A binder for this site has to cover aromatic rings set among charged and polar side chains, on a surface made mostly of helices. The target is a LexA repressor DNA-binding domain-containing protein from Chloroflexota, and the binder is a nanobody, numbered sequentially along its chain. All structures and outcomes here are computed, not measured.

Target sequence: MSDDNPKNRDRVFEFIVEYKREHDGTAPSIKEIAQSCFLSKSTVKHHLFMLEREKRIRVVGRRAIEVIGGSWDMPDDEG

Starting nanobody: QVQLQESGGGLVQAGGSLRLSCTVSGRIPSNLILGWFRQAAGKGREFVAAMNWRVGSTYHTDSVKGRFTISKDSAKNTMYLQMNSLKPEDTAVYYCAHLLPGGGPDDESGYDNWGQGTQVTVSS

Co-folded model of the target and the binder:
């Protein structure tokens, strides 16, 4: 079964959302997503590309993934 | 530390079914990934299946794919391994364990907090 199926894309999205909730808005790394979803790093990168194309996330860096419509998309002015 | 305890092992005839339980207690990490391994007499531990508790991702070794299903009951803090179409080669002590950050799901060296094991014996 292919690792790029839409079900895995939703699980990657869910993991990002939950990780950010538990880490004050910090996004998980590619490696953490890969481990947690049982996917290769290349497959994770593909899903992140598709999630961004679908406008569900915005990838701005290695640990900087914003959930579109989420409360964690502006973390640097909280303090 | 997370603490894990297996149960539900026993003797079953080939073609039969059995459901193993892995009860989770203690200090539970937020990104809990649990794996099932098995060890036949005289052999090393081999990977069976793994689950990410929160997001529900699962991963199975090829030899059990389609026969074994991993699931959970969050209210009981218990992961299950439903084993169908059992074969004599499934005979082993089954263990659950916690996957550490950075470990591969099928690599036993990446796991800690191993349970005590539960014996599954499949007769011909």
């Amino acid at each position: 079964m292919s690792d790029d199926n839409p079900k895995n894309r939703d699980r990657v999205f869910e993991f990002i959302v939950e990780y950010k909730r538990e880490h004050d808005g910090t996004a998980p790394s590619i490696k953490e997503i890969a481990q947690s979803c049982f996917l290769s790093k290349s497959t994770v990168k593909h899903h992140l590309f598709m999630l961004e194309r679908e406008k569900r996330i915005r990838v701005v860096g290695r640990r900087a993934i914003e959930v579109i419509g989420g409360s964690w998309d502006m973390p640097d002015d909280e303090g | 530390q997370v603490q894990l305890q297996e149960s539900g092992g026993g003797l079953v005839q080939a073609g039969g079914s059995l459901r193993l339980s892995c009860t989770v207690s203690g200090r539970i990490p937020s990104n809990l990934i649990l794996g099932w391994f098995r060890q036949a007499a005289g052999k090393g531990r081999e990977f069976v299946a793994a689950m990410n508790w929160r997001v529900g991702s699962t991963y199975h070794t090829d030899s059990v794919k389609g026969r074994f299903t991993i699931s959970k009951d969050s209210a009981k803090n218990t992961m299950y391994l439903q084993m169908n179409s059992l074969k004599p080669e499934d005979t082993a002590v089954y263990y659950c364990a916690h996957l550490l950050p950075g470990g591969g799901p099928d690599d036993e060296s990446g796991y800690d907090n191993w349970g005590q094991g539960t014996q599954v014996t499949v007769s011909s």

The target's helices supply Arg11, Glu14, Phe15, Glu18, Tyr19, Glu22, Gln35, Ser36 and Cys37, while His23 and Phe38 lie in loops. Each step mutates the current lead, initially the starting nanobody.

## Step 1

Is Ser30→Asn + Asn52→Met + Arg54→Ile + Tyr59→Phe predicted to reduce affinity? Yes, sharply. In the current lead, CDR1's Ser30 hydrogen-bonds to target Glu22. In CDR2, Asn52 bonds to the target's Ser36 backbone, Arg54 forms salt bridges with Glu18 and Glu22, and Tyr59 rests against Phe38. The variant has no reliable pose, and no single mutation can be blamed.

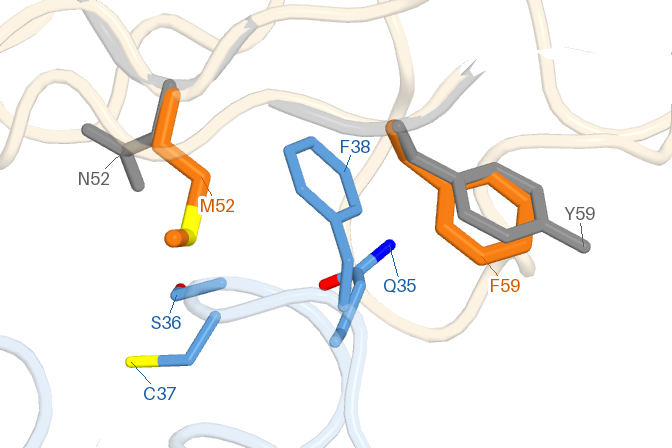
Asn52→Met and Tyr59→Phe are laid onto the earlier pose near Ser36 and Phe38, with old side chains gray, new ones orange and target residues blue. Here and below, any dashes link polar atoms that lie close in one sampled model; the discussion ignores those that don't recur across predictions.

## Step 2

Would Asn31→Val leave predicted binding unaffected? No, it drops steeply. CDR1's Asn31 hydrogen-bonds to target Ser36. Valine's side chain cannot do that, which may explain why the variant finds no convincing placement.

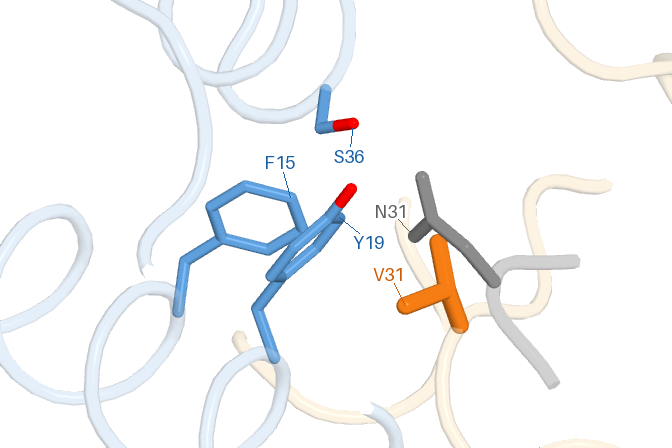
Asn31→Val is shown with target Phe15, Tyr19 and Ser36.

## Step 3

Does Met51→Gln + Arg54→Ser + Ser57→Ile + Leu99→Gly at least match the current lead? No, it is predicted to fall far short. CDR2's Met51 only grazes target Phe38, but Arg54 pairs with the glutamates, Ser57 lies against Cys37 and Phe38, and CDR3's Leu99 meets Gln35. The new pose is uncertain, and the effects cannot be separated.

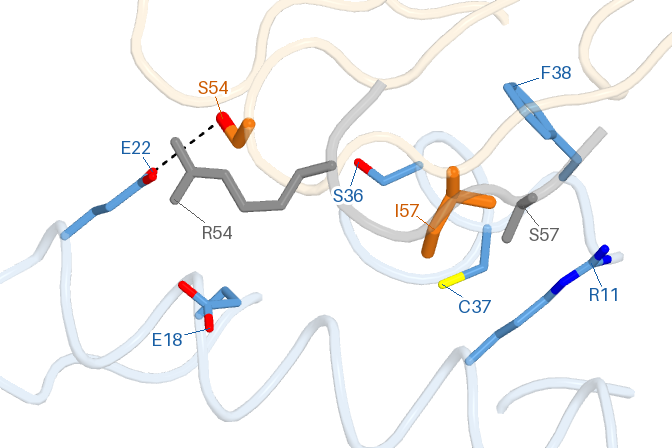
Ser57→Ile and Arg54→Ser are shown with target Arg11, Glu18, Glu22, Cys37 and Phe38.

## Step 4

Is Arg54→Asn likely to hurt the modelled interaction? Yes, it probably does, and no dependable pose emerges. Asparagine gives up arginine's charge pairing with target Glu18 and Glu22, and presumably offers too little nonpolar surface to compensate.

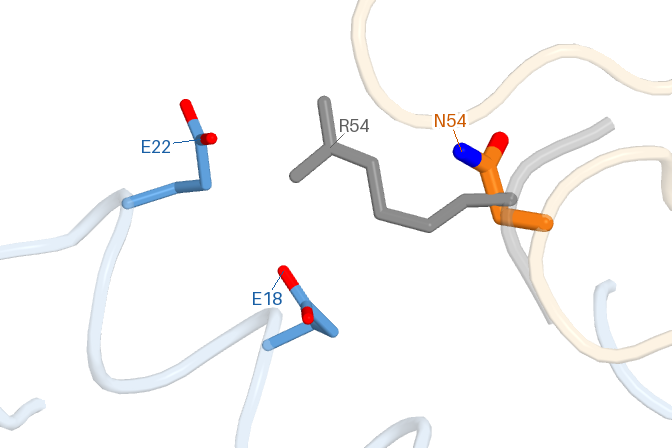
Arg54→Asn is shown with target Glu18 and Glu22.

## Step 5

Does Ile33→Gln give the target a stronger predicted partner? No, a weaker one, with no settled pose. CDR1's Ile33 packs against target Gln35 and Phe38. A longer, flexible amide may fit beside that ring less well than a compact, branched side chain.

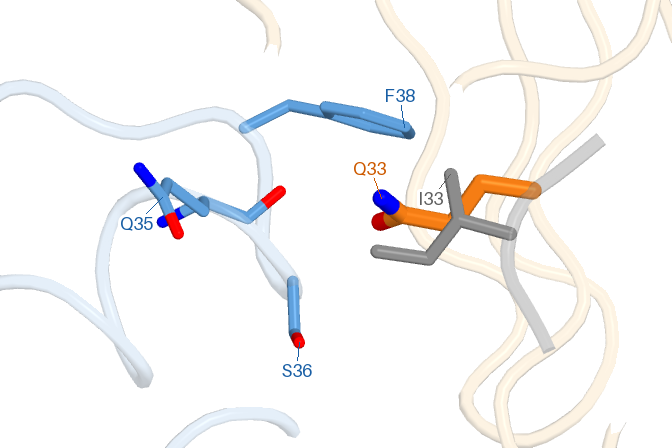
Ile33→Gln is shown with target Gln35, Ser36 and Phe38.

## Step 6

Does Arg54→Tyr + Thr58→Phe + Leu100→Trp + Gly102→Leu reduce computed affinity? Yes, greatly. Arg54 loses its charge, while CDR2's Thr58 only brushes target Phe38 to begin with. CDR3's Leu100 and Gly102 hold target Gln35 through backbone hydrogen bonds, which added bulk could disturb. Without a trustworthy pose, the cause stays open.

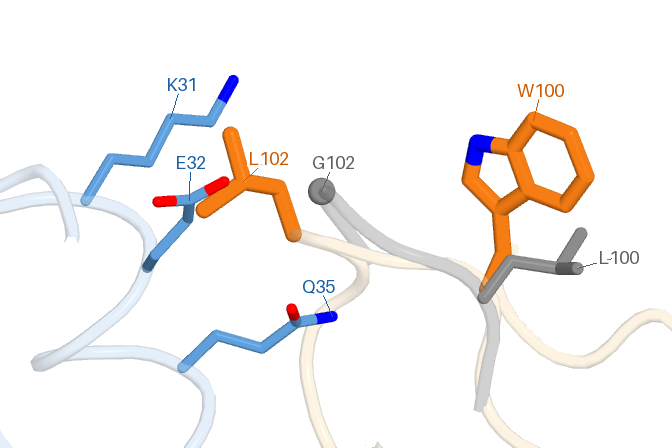
Gly102→Leu and Leu100→Trp are laid onto the earlier pose near target Lys31, Glu32 and Gln35.

## Step 7

Is it true that Pro101→Arg leaves predicted binding unchanged? No, binding drops, and the pose becomes doubtful. Pro101 hardly touches target Gln35, so direct contact explains little. Its rigid ring may instead shape CDR3 for the neighbouring backbone hydrogen bonds.

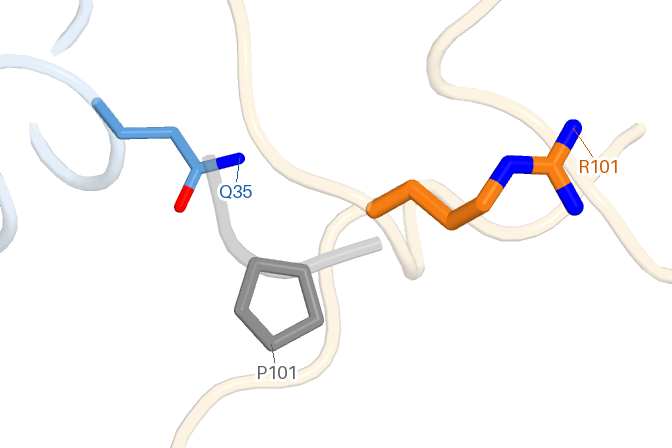
Pro101→Arg is laid onto the earlier pose beside target Gln35.

## Step 8

Is Arg54→Leu at least as good as the current lead? Yes, it is predicted to surpass it, and it becomes the current lead. The salt bridges disappear, but leucine packs against target Phe15 as well as Glu18. Covering an aromatic ring plausibly repays the loss of solvent-exposed charge pairs.

Other binder contacts shift too. Ser30 moves its hydrogen bond from target Glu22 to His23, Asn52 trades its bond to Ser36 for packing, Val55 gains Glu18, and Ser57 loses Cys37.

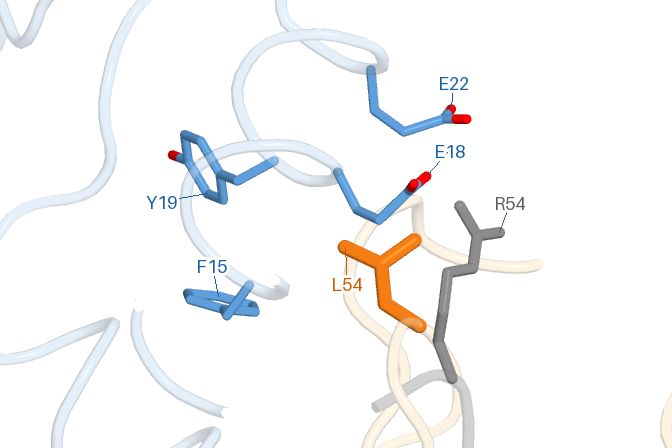
Arg54→Leu is shown with target Phe15, Glu18, Tyr19 and Glu22.

## Step 9

Is Ile33→His + Ala50→Tyr + Val55→Gln + Pro101→Thr expected to hurt the interaction? Yes, badly. The binder's Ile33 and Ala50 both lie against target Phe38, where new rings might crowd. Val55 covers Glu14, Phe15 and Glu18, and its backbone bonds to Arg11, while Pro101 skims Gln35. No credible pose remains to show which change matters.

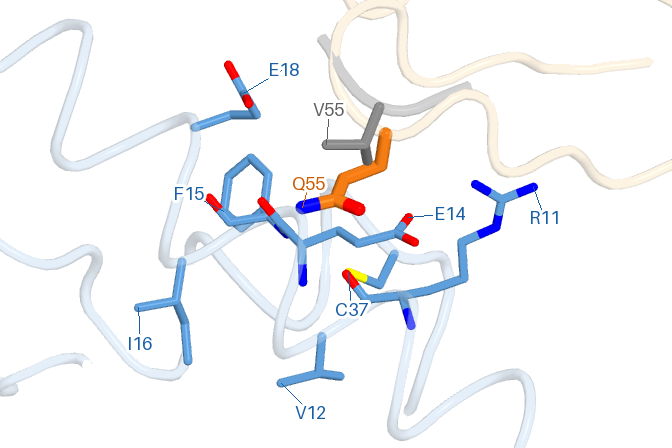
Val55→Gln is laid onto the earlier pose near target Arg11, Glu14, Phe15 and Glu18.

## Step 10

Does Ser57→Ile make a stronger predicted partner? Yes, and the mutation is carried forward. Serine here packs only against target Phe38, whereas isoleucine also reaches Arg11 and Cys37, so the extra reach probably helps. The same mutation appears in step 3's unsuccessful set, a reminder that a combination can hide a useful change.

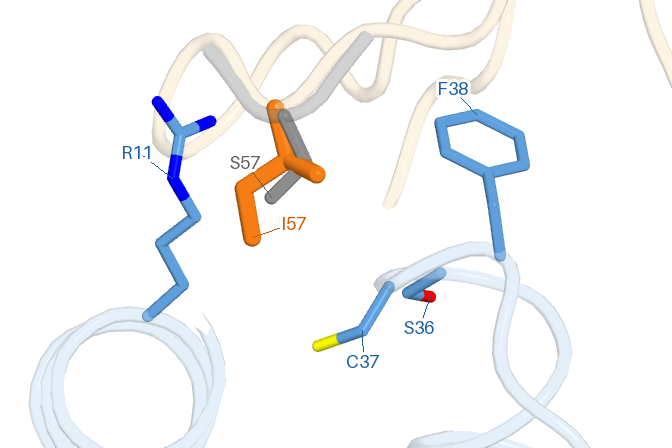
Ser57→Ile is shown with target Arg11, Ser36, Cys37 and Phe38.

## Step 11

Does Gly103→Ser reduce predicted affinity? No, it stays about level, and the current lead keeps glycine. Both residues hydrogen-bond to target Gln35 through the CDR3 backbone, so a small side chain apparently makes little difference.

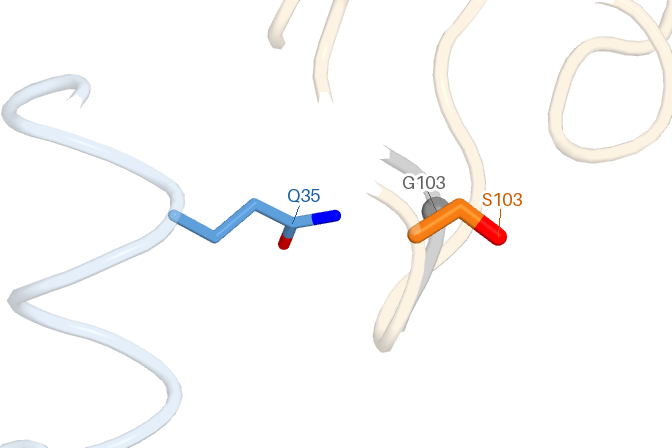
Gly103→Ser is shown with target Gln35.

## Step 12

Would Leu54→Asp + Leu99→Lys + Pro101→Glu + Gly103→Asp leave modelled binding unaffected? No, it falls heavily, with no reliable pose. Leu54 now lies against target Phe15, Glu18, Tyr19 and Glu22, where aspartate could be repelled. The other mutations put charges into the CDR3 stretch that cradles target Gln35. Either could contribute.

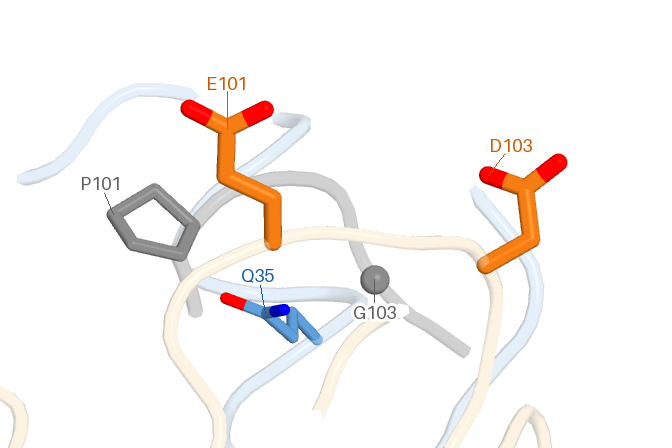
Gly103→Asp and Pro101→Glu are laid onto the earlier pose beside target Gln35.

## Step 13

Does Leu54→Phe meet the standard of the current lead? No, the prediction puts it far below, without a convincing placement. Both side chains are nonpolar, so shape seems to matter: a broad, rigid ring may not fit where leucine nestles against target Phe15, Glu18, Tyr19 and Glu22.

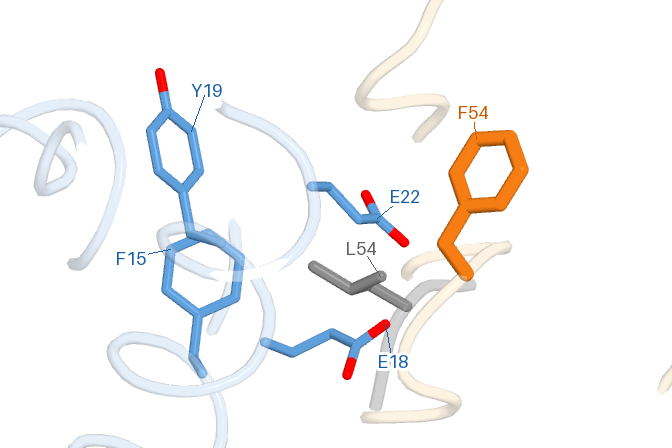
Leu54→Phe is shown with target Phe15, Glu18, Tyr19 and Glu22.

## Step 14

Is Asn31→His + Leu54→Val + Val55→Ala + Tyr59→Phe likely to harm predicted binding? Yes, severely. The binder's Asn31 bonds to target Ser36 and packs against Phe15 and Tyr19. Shortening Leu54 and Val55 could further uncover Phe15, while Tyr59 loses its hydroxyl beside Phe38. The pose is unresolved, as is each mutation's share.

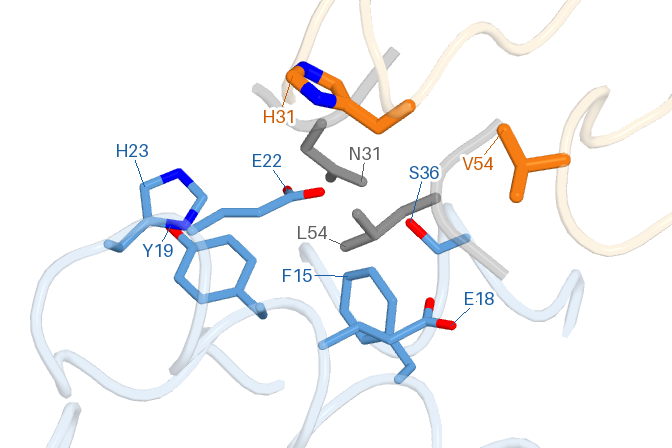
Asn31→His and Leu54→Val are shown with target Phe15, Glu18, Tyr19 and Ser36.

## Step 15

Does Ile57→Gln give the target a stronger partner? No, the predictions are roughly equivalent, and isoleucine stays. Glutamine gives up target Cys37 and Phe38 but still packs against Arg11 and adds a hydrogen bond to its backbone. The binder's Asn52 also regains its bond to the Ser36 backbone. Polar gains seem to offset the lost packing.

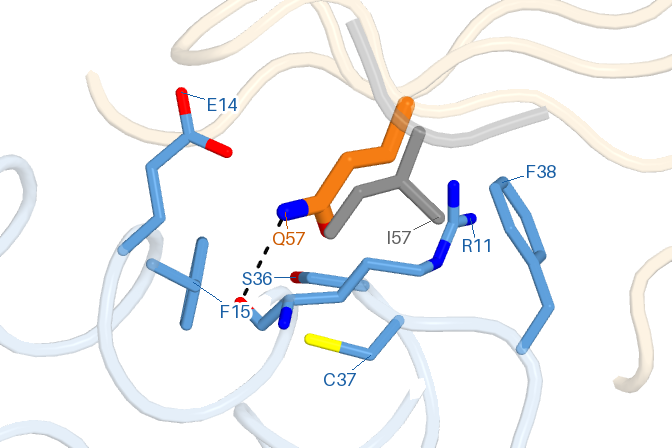
Ile57→Gln is shown with target Arg11, Cys37 and Phe38.

## Step 16

Does Ile28→Thr + Ile33→Thr + Trp53→Met + Asp112→Glu reduce computed affinity? No, it raises it, and all four are kept. Thr33, branched like isoleucine, retains target Phe38 but releases Gln35 and Ser36, while the binder's Ser30 gains packing against Glu22. Positions 28 (CDR1), 53 (CDR2) and 112 (CDR3) make no lasting target contact before or after. These contacts do not explain the gain, and no single mutation earns the credit.

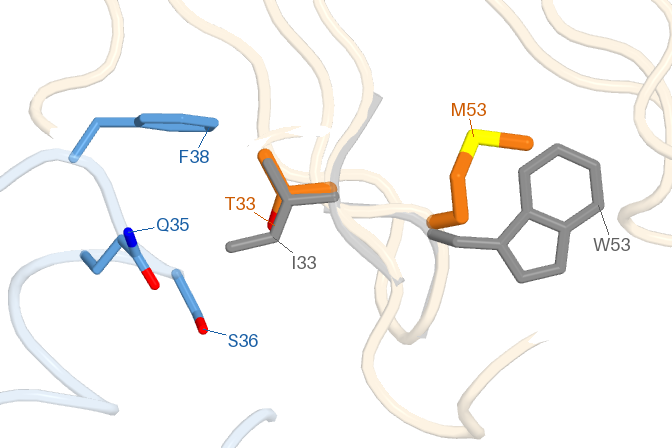
Ile33→Thr and Trp53→Met are shown with target Gln35, Ser36 and Phe38.

## What the target wants

The best design overall carries Ile28→Thr + Ile33→Thr + Trp53→Met + Arg54→Leu + Ser57→Ile + Asp112→Glu. It is predicted to bind far better than the starting nanobody, with a confidently modelled interface.

Final nanobody: QVQLQESGGGLVQAGGSLRLSCTVSGRTPSNLTLGWFRQAAGKGREFVAAMNMLVGITYHTDSVKGRFTISKDSAKNTMYLQMNSLKPEDTAVYYCAHLLPGGGPDDESGYENWGQGTQVTVSS

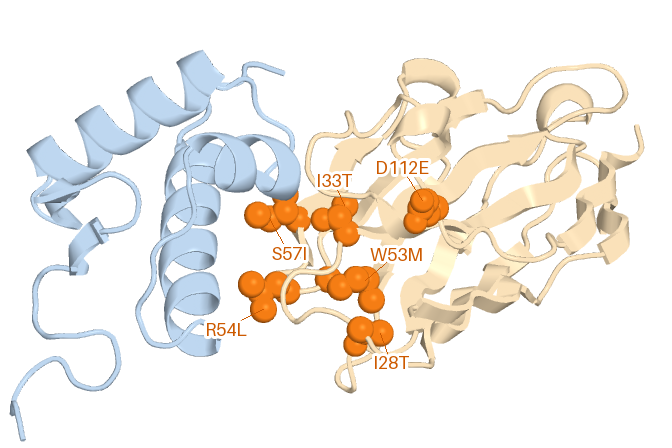
The final complex shows the target in pale blue, the binder in pale orange and the side chains that differ from the start as orange spheres.

The predictions favor a snug nonpolar cover for target Phe15 and Glu18, supplied by the binder's Leu54 and Val55. At 54, leucine beats salt-bridging arginine, while asparagine and phenylalanine do poorly. Position 57 appears to want a side chain that reaches target Arg11, whether isoleucine or glutamine.

In CDR1, they favor keeping Asn31, which bonds to target Ser36, and a compact, branched residue at 33. That residue joins the binder's Ala50, Ile57, Tyr59 and Pro105 around target Phe38. Ser30 adds a hydrogen bond to target His23.

In CDR3, Leu99 and the backbone at 100 and 103 hold target Gln35, and the predictions favor proline at 101 and glycine or serine at 103. They argue against valine at 31, glutamine at 33 and arginine at 101. Loading this loop with bulk or charge also looks risky, though that evidence comes mostly from combined mutations.